A proline flanked by a phenylalanine and a glycine marked the site on PqqA binding protein 1, in a largely nonpolar loop between helices bearing acidic side chains. The starting design was a helical minibinder of 69 residues. All structures and outcomes here were computed, so each statement about binding is a prediction and not a measurement.

Target: MSFDRNQVPNWRPGYRFQYEPAQKGHVLLYPEGMIKLNDSASLIGGLIDGQRDVAAIISELEQQFPGVPEVADDIEQFMEVARAEHWIVLA

Starting binder: ESLFEQYMKDPEKLFKIVWNSFPPEYREMLKKRGKYDENDPEFRKKFAERAKKFFEKNPEHLEKIIKSQ

Modelled complex:
């Protein structure tokens, strides 16, 4: 277990998570551009609120999608990428 | 025999109730991955088996799905 699920993700200041009809998906808007999120990143990003920790996000999505085995791994991978790319802070 | 027990013993019924409870947008996302073919009997069987293991540990979640019907 290498990932600390007790961390609380929040969007970095200046980044906005937003649905874009033209993209048929969610994006991250920041002062210099836009990042298109794939479908799983959009679901995970929609639960980032600066209050719930990663374990709670995993539990929420596992409850919504029984029978989908990769949920926890997808979430942890998203958090690692988002942290490395400076989209989020983890507290 | 309760509805819970009926769904837990019948993989096709369990698949249908769980898969159809997903938002349509999420079903389409899963299909794009290429692993999720609802017309494939082997996929339905494996999906139902995984869901059954989850409900064995979390029976209240299947009860919620049944009630939402």
């Amino acid at each position: 277990m290498s990932f600390d699920r007790n961390q609380v993700p929040n969007w970095r200041p200046g980044y906005r998570f937003q649905y874009e009809p033209a993209q048929k998906g969610h994006v991250l808007l920041y002062p210099e551009g836009m990042i298109k999120l794939n479908d799983s990143a959009s679901l995970i990003g929609g639960l980032i609120d600066g209050q719930r920790d990663v374990a709670a996000i995993i539990s929420e999505l596992e409850q919504q999608f029984p029978g989908v085995p990769e949920v926890a791994d997808d979430i942890e991978q998203f958090m690692e990428v988002a942290r490395a790319e400076h989209w989020i802070v983890l507290a | 025999e309760s509805l819970f027990e009926q769904y837990m013993k019948d993989p096709e019924k369990l698949f249908k109730i769980v898969w159809n409870s997903f938002p349509p947008e999420y079903r389409e996302m899963l299909k794009k991955r290429g692993k999720y073919d609802e017309n494939d009997p082997e996929f339905r069987k494996k999906f139902a088996e995984r869901a059954k293991k989850f409900f064995e540990k979390n029976p209240e979640h299947l009860e919620k799905i049944i009630k939402s019907q």

Trial 1 swapped the binder's phenylalanine 22 to valine, in the loop before helix 3, where the ring lay against the target's Phe65, Pro66 and Val68. The variant was predicted to bind more weakly. It yielded no reliable pose, but valine was probably too short to replace the ring in the starting arrangement.

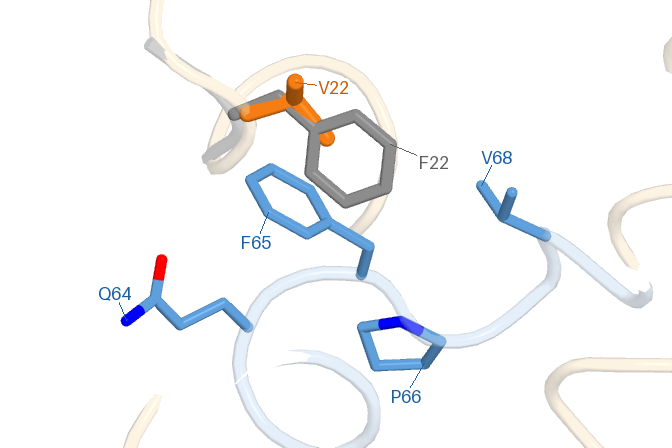
Phenylalanine 22 (gray) to valine (orange), overlaid on the earlier pose, with target Gln64, Phe65, Pro66 and Val68 in blue. These views use one predicted model apiece and draw its polar contacts as dashes; the text goes by what most predictions agree on, which may be fewer bonds.

Trial 2 changed tyrosine 26 to valine and methionine 29 to tyrosine in helix 3, and arginine 50 to methionine in helix 4. On the target, Tyr26 had touched Leu43 and Phe65, Met29 had met Asp39 and Ser40, and Arg50 had hydrogen-bonded to the Gly67 backbone. Weaker binding was predicted, with no dependable placement. Losing the ring at 26 or the backbone bond could have contributed.

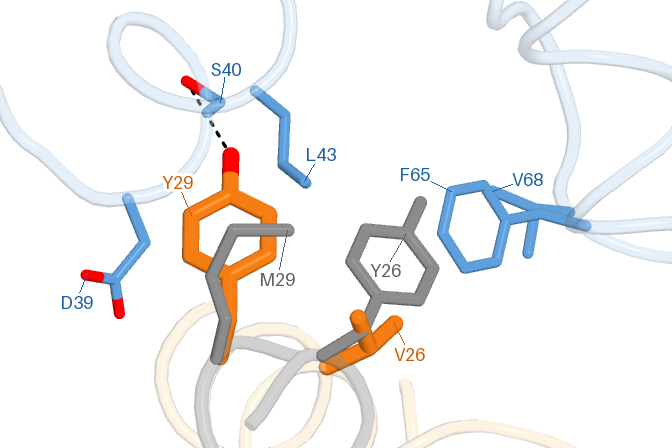
Methionine 29 to tyrosine and tyrosine 26 to valine, near target Asp39, Ser40, Leu43 and Phe65.

Trial 3 combined leucine 30 to tyrosine in helix 3 with alanine 51 to serine and phenylalanine 54 to leucine in helix 4. Leu30 had touched target Val68, and the other two target Pro66, with Phe54 also reaching Glu62 and Gln63. Predicted binding was essentially unchanged. Tyr30 added target Phe65 and Ser51 bonded to the Gly67 backbone, while Leu54 lost Gln63 and binder Tyr36 lost its bond to target Glu70. Gains and losses may have cancelled, and the swaps were dropped.

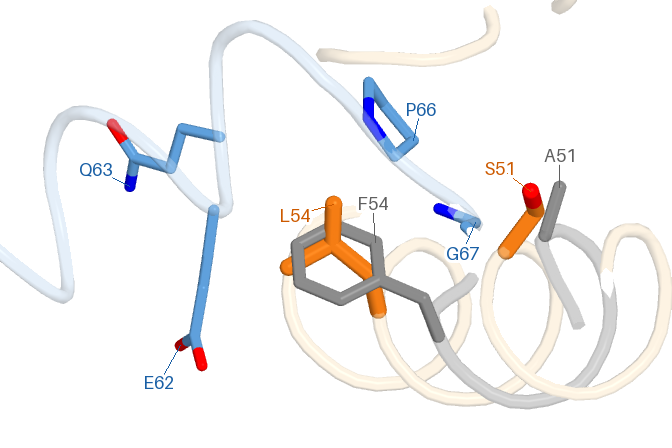
Phenylalanine 54 to leucine and alanine 51 to serine, with target Glu62, Gln63, Pro66 and Gly67.

Trial 4 swapped phenylalanine 22 to isoleucine, phenylalanine 47 to histidine and alanine 51 to leucine. All had rested on the target loop, with Phe47 of helix 4 covering its Gly67. This design was expected to bind more weakly and could not be placed with confidence. Replacing two nonpolar rings plausibly left the loop less well covered.

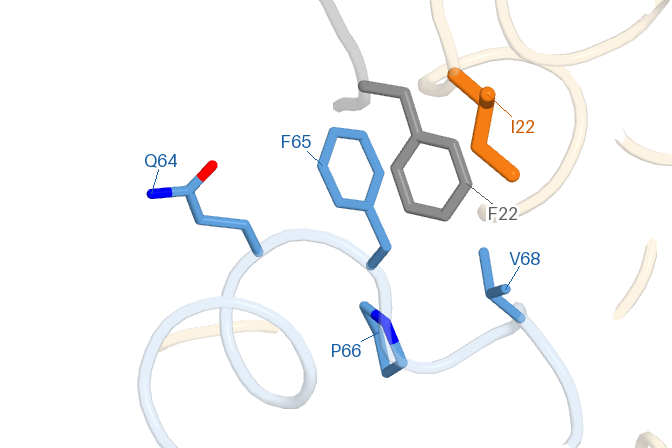
Phenylalanine 22 to isoleucine, beside target Gln64, Phe65, Pro66 and Val68.

Trial 5 joined phenylalanine 22 to isoleucine with methionine 29 to leucine and, in helix 5, histidine 61 to tyrosine and isoleucine 66 to leucine. His61 had leaned on target Gln63, while Ile66 had no lasting contact. The prediction was weaker binding. With the pose uncertain, the loss of Phe22's loop contacts was only a suspect.

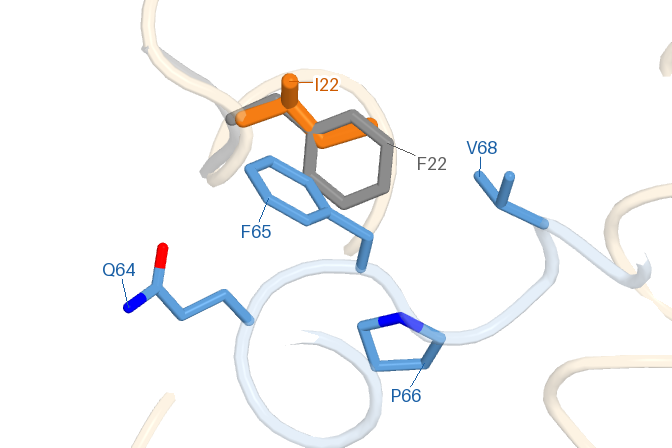
Phenylalanine 22 to isoleucine, superimposed on the earlier pose, with target Phe65, Pro66 and Val68.

Trial 6 changed phenylalanine 22 to serine, leucine 30 to tyrosine, tyrosine 36 to phenylalanine and histidine 61 to phenylalanine. The first three had shared target Val68, and Tyr36, in a loop, had also bonded to target Glu70. Computed binding was weaker, and no trustworthy pose emerged. Reduced packing and the missing Tyr36 hydroxyl were both possible causes.

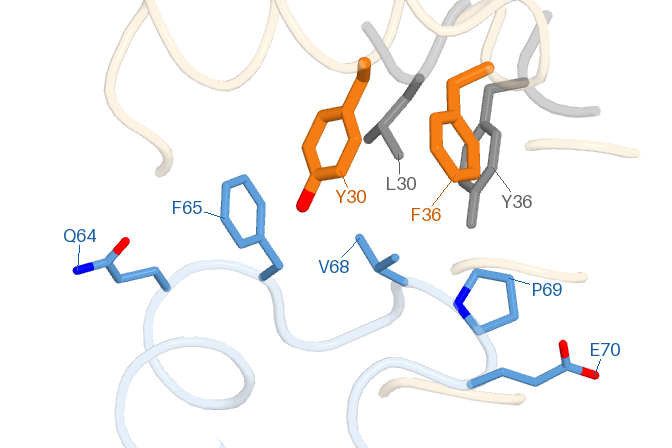
Leucine 30 to tyrosine and tyrosine 36 to phenylalanine, near target Phe65, Val68, Pro69 and Glu70.

Trial 7, still from the starting design, swapped proline 24 to arginine, alanine 51 to leucine and histidine 61 to serine. Pro24, early in helix 3, had no steady partner, while Ala51 and His61 had touched target Pro66 and Gln63 respectively. The variant was predicted to bind more tightly and became the best design so far. Leu51 stayed on Pro66, Ser61 hydrogen-bonded to Gln63, and Arg24 remained free. Binder Pro23 and Glu25 also reached target Phe65 and Asp39 respectively. Fuller packing and the new bond may have helped, though no swap was tested alone.

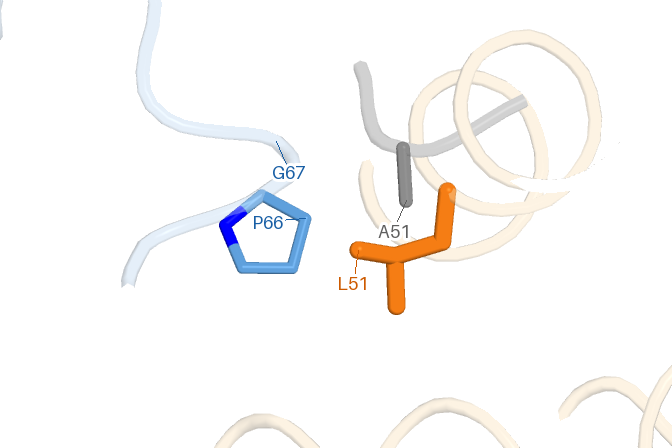
Alanine 51 to leucine, with target Pro66 and Gly67.

Trial 8 changed only glutamate 25 to isoleucine in helix 3. The glutamate had lain against target Asp39 and bonded to its backbone, despite their like charges. Predicted binding weakened. Ile25 merely grazed Asp39, suggesting that in this pose the lost bond and packing outweighed any relief from repulsion.

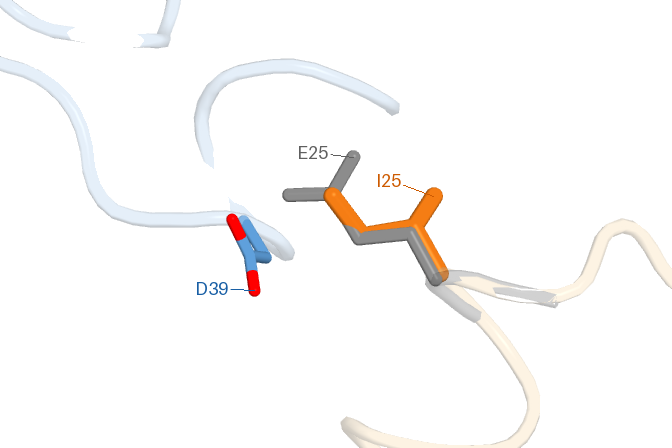
Glutamate 25 to isoleucine beside target Asp39, with the old binder overlaid on the new pose.

Trial 9 swapped valine 18 to leucine in helix 2, phenylalanine 22 to lysine and phenylalanine 54 to methionine. Val18 had brushed target Pro66, Phe22 had covered target Phe65 and Val68, and Phe54 had met target Gln63 and Pro66. The design was predicted to bind far more weakly, without a credible pose. Removing two rings while putting a charge beside nonpolar residues was probably costly.

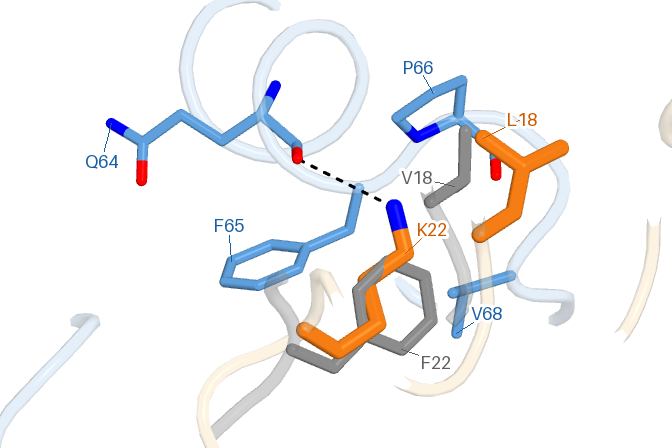
Phenylalanine 22 to lysine and valine 18 to leucine, near target Phe65, Pro66 and Val68.

Trial 10 combined proline 23 to valine, tyrosine 26 to serine, arginine 50 to lysine and glutamate 60 to asparagine. Pro23 and Tyr26 had touched target Phe65, Arg50 had bonded to target Gly67, and Glu60 in helix 5 had no regular contact. Far weaker binding was predicted, and the placement was unresolved. As in trial 2, shrinking Tyr26 and replacing Arg50 came together, so either might have mattered.

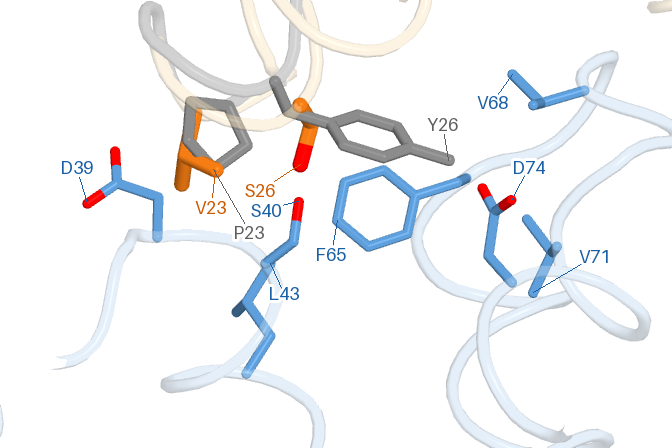
Tyrosine 26 to serine and proline 23 to valine, laid onto the earlier pose, with target Asp39, Leu43, Phe65 and Val68.

Trial 11 changed glutamate 25 to isoleucine, arginine 50 to lysine and asparagine 58 to histidine. The first two had bonded to the target backbone at Asp39 and Gly67, and Asn58, in a loop, had skimmed target Gln63. This variant was expected to bind more weakly. Ile25 touched Asp39, Lys50 scarcely reached Gly67, and binder residues 54, 58 and 61 let go of Gln63. The vanished hydrogen bonds offered a likely explanation.

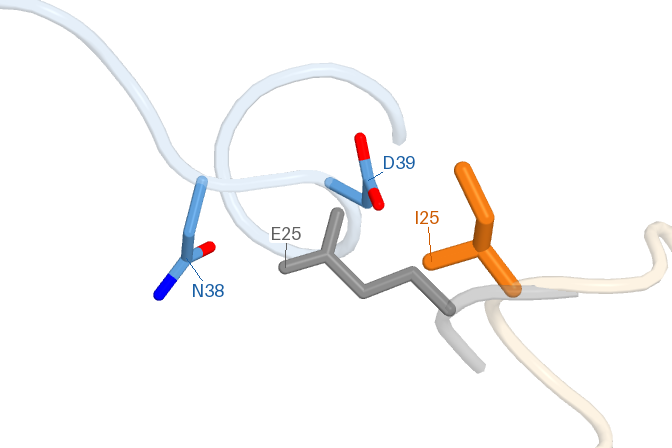
Glutamate 25 to isoleucine, with target Asn38 and Asp39.

Trial 12 swapped phenylalanine 22 to asparagine, glutamate 25 to isoleucine, glutamate 28 to serine and methionine 29 to phenylalanine. Phe22 had covered target Phe65 and Val68, Glu25 had held target Asp39, Glu28 had no steady partner, and Met29 had only brushed target Ser40 and Asp74. The design was predicted to bind far more tightly and became the best design so far.

The pose shifted. Phe29 settled among the target's Ser40, Leu43, Val68, Val71 and Asp74, Ser28 hydrogen-bonded to target Ser40, and Arg24 formed a salt bridge with target Asp39. Asn22 and Ile25 both touched target Phe65. A new anchor in helix 3, with less negative charge facing an acidic surface, may explain why losing Phe22 and Glu25 was now tolerated, but no single swap could be credited.

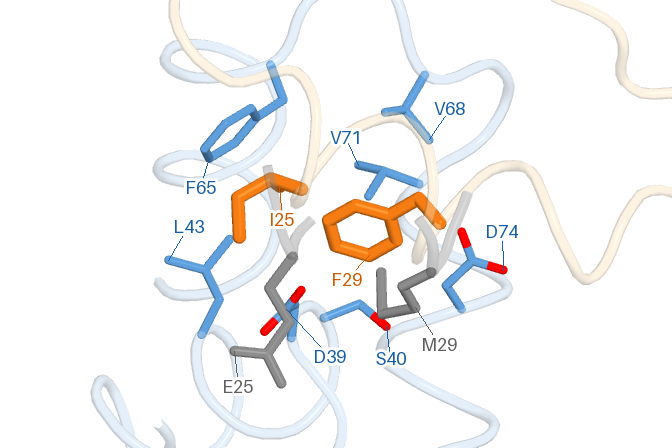
Methionine 29 to phenylalanine and glutamate 25 to isoleucine, with the old binder on the new pose, among target Asp39, Ser40, Leu43, Phe65, Val68, Val71 and Asp74.

Trial 13 changed leucine 30 to phenylalanine, where the leucine now touched target Pro69. Tighter binding was predicted, making this the best design so far. Phe30 kept Pro69 and added target Val68, so the larger ring apparently spanned more of the loop in the shifted pose.

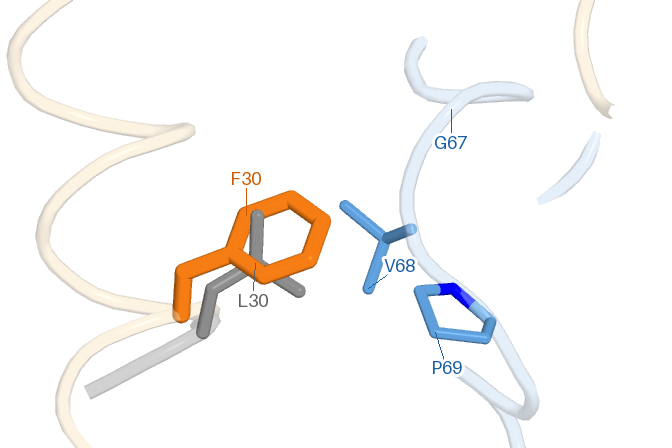
Leucine 30 to phenylalanine, with target Gly67, Val68 and Pro69.

Trial 14 swapped lysine 32 to glutamate in helix 3, with phenylalanine 54 to methionine and phenylalanine 55 to methionine in helix 4. Lys32 had formed a salt bridge with target Asp74, and both rings had pressed on target Pro66. The variant was modelled as binding more weakly. Glu32 bonded to target Asn38 instead, Met54 kept Pro66 but lost target Gln63, and Met55 had no stable contact. Charge reversal and thinner packing could each have cost something.

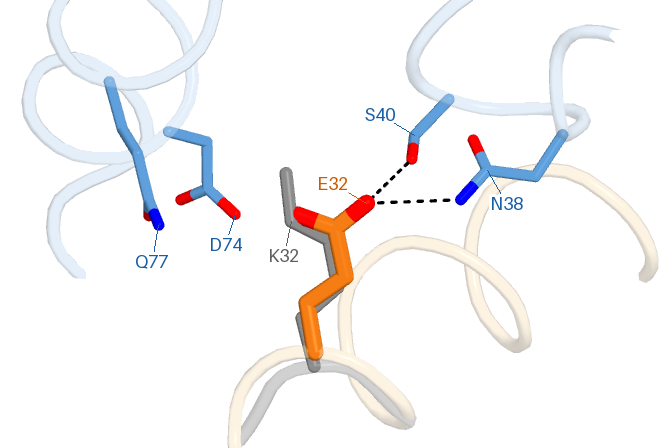
Lysine 32 to glutamate, near target Asn38, Ser40, Asp74 and Gln77.

Trial 15 changed phenylalanine 29 to leucine, where the ring had bridged the target's Ser40, Leu43, Val68, Val71 and Asp74. Binding was predicted to weaken. Leu29 kept Ser40 and Val68 and gained target Phe65 but lost the rest, and binder Lys32 lost its salt bridge. Leucine seemed too small to fill the space between the target's helices.

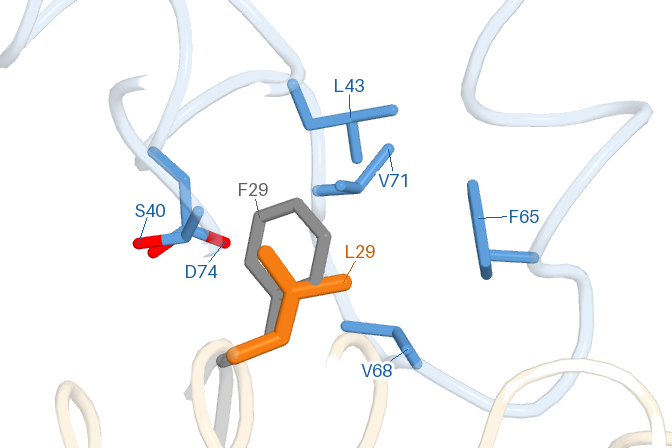
Phenylalanine 29 to leucine, among target Ser40, Leu43, Phe65, Val68, Val71 and Asp74.

Trial 16 combined lysine 16 to glutamate in helix 2 with alanine 48 to leucine and phenylalanine 54 to tyrosine in helix 4. Only Phe54 had steady contacts, with target Gln63 and Pro66. Predicted binding stayed about level, and the swaps were not kept. Glu16 and Leu48 found no lasting partners, while Tyr54 lost Gln63 but retained Pro66, perhaps the more useful contact.

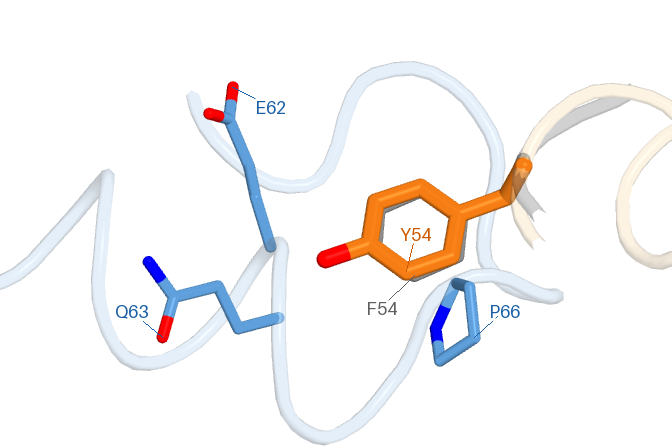
Phenylalanine 54 to tyrosine, with target Glu62, Gln63 and Pro66.

The best design overall came from trial 13 and was predicted to bind far more tightly than the start, with a confidently modelled interface. It carried Arg24, Leu51 and Ser61 from trial 7, Asn22, Ile25, Ser28 and Phe29 from trial 12, and Phe30 from trial 13.

Final binder: ESLFEQYMKDPEKLFKIVWNSNPRIYRSFFKKRGKYDENDPEFRKKFAERLKKFFEKNPESLEKIIKSQ

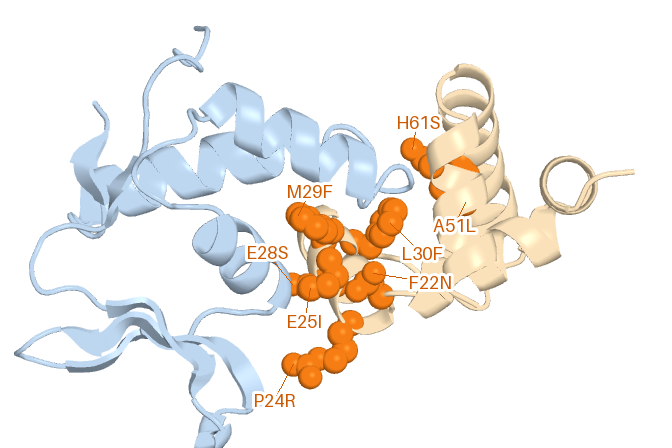
The whole final complex, with the target pale blue, the binder pale orange and side chains that differ from the start as orange spheres.

The predictions favored a binder with a broad nonpolar face on helix 3. The clearest evidence supported phenylalanine over leucine both at 29, reaching target Leu43 and Val71, and at 30, over target Val68 and Pro69. Beside them, Ile25 and Tyr26 covered target Phe65. From helix 4, Phe47, Leu51, Phe54 and Phe55 enclosed the target's Pro66 and Gly67, with position 54 apparently tolerating tyrosine or leucine.

Around that core, the favored design placed positive side chains opposite target acids, Arg24 at Asp39 and Lys32 and Arg33 at Asp74. Ser28, Arg50 and Ser61 supplied hydrogen bonds to the target's Ser40, Gly67 backbone and Gln63 respectively, although none of these was tested alone. The predictions disfavored combinations that shrank Tyr26, replaced Arg50, or put lysine at 22 or glutamate at 32. They also disfavored giving up Phe22 or Glu25, except when Ser28 and Phe29 arrived alongside and the pose shifted.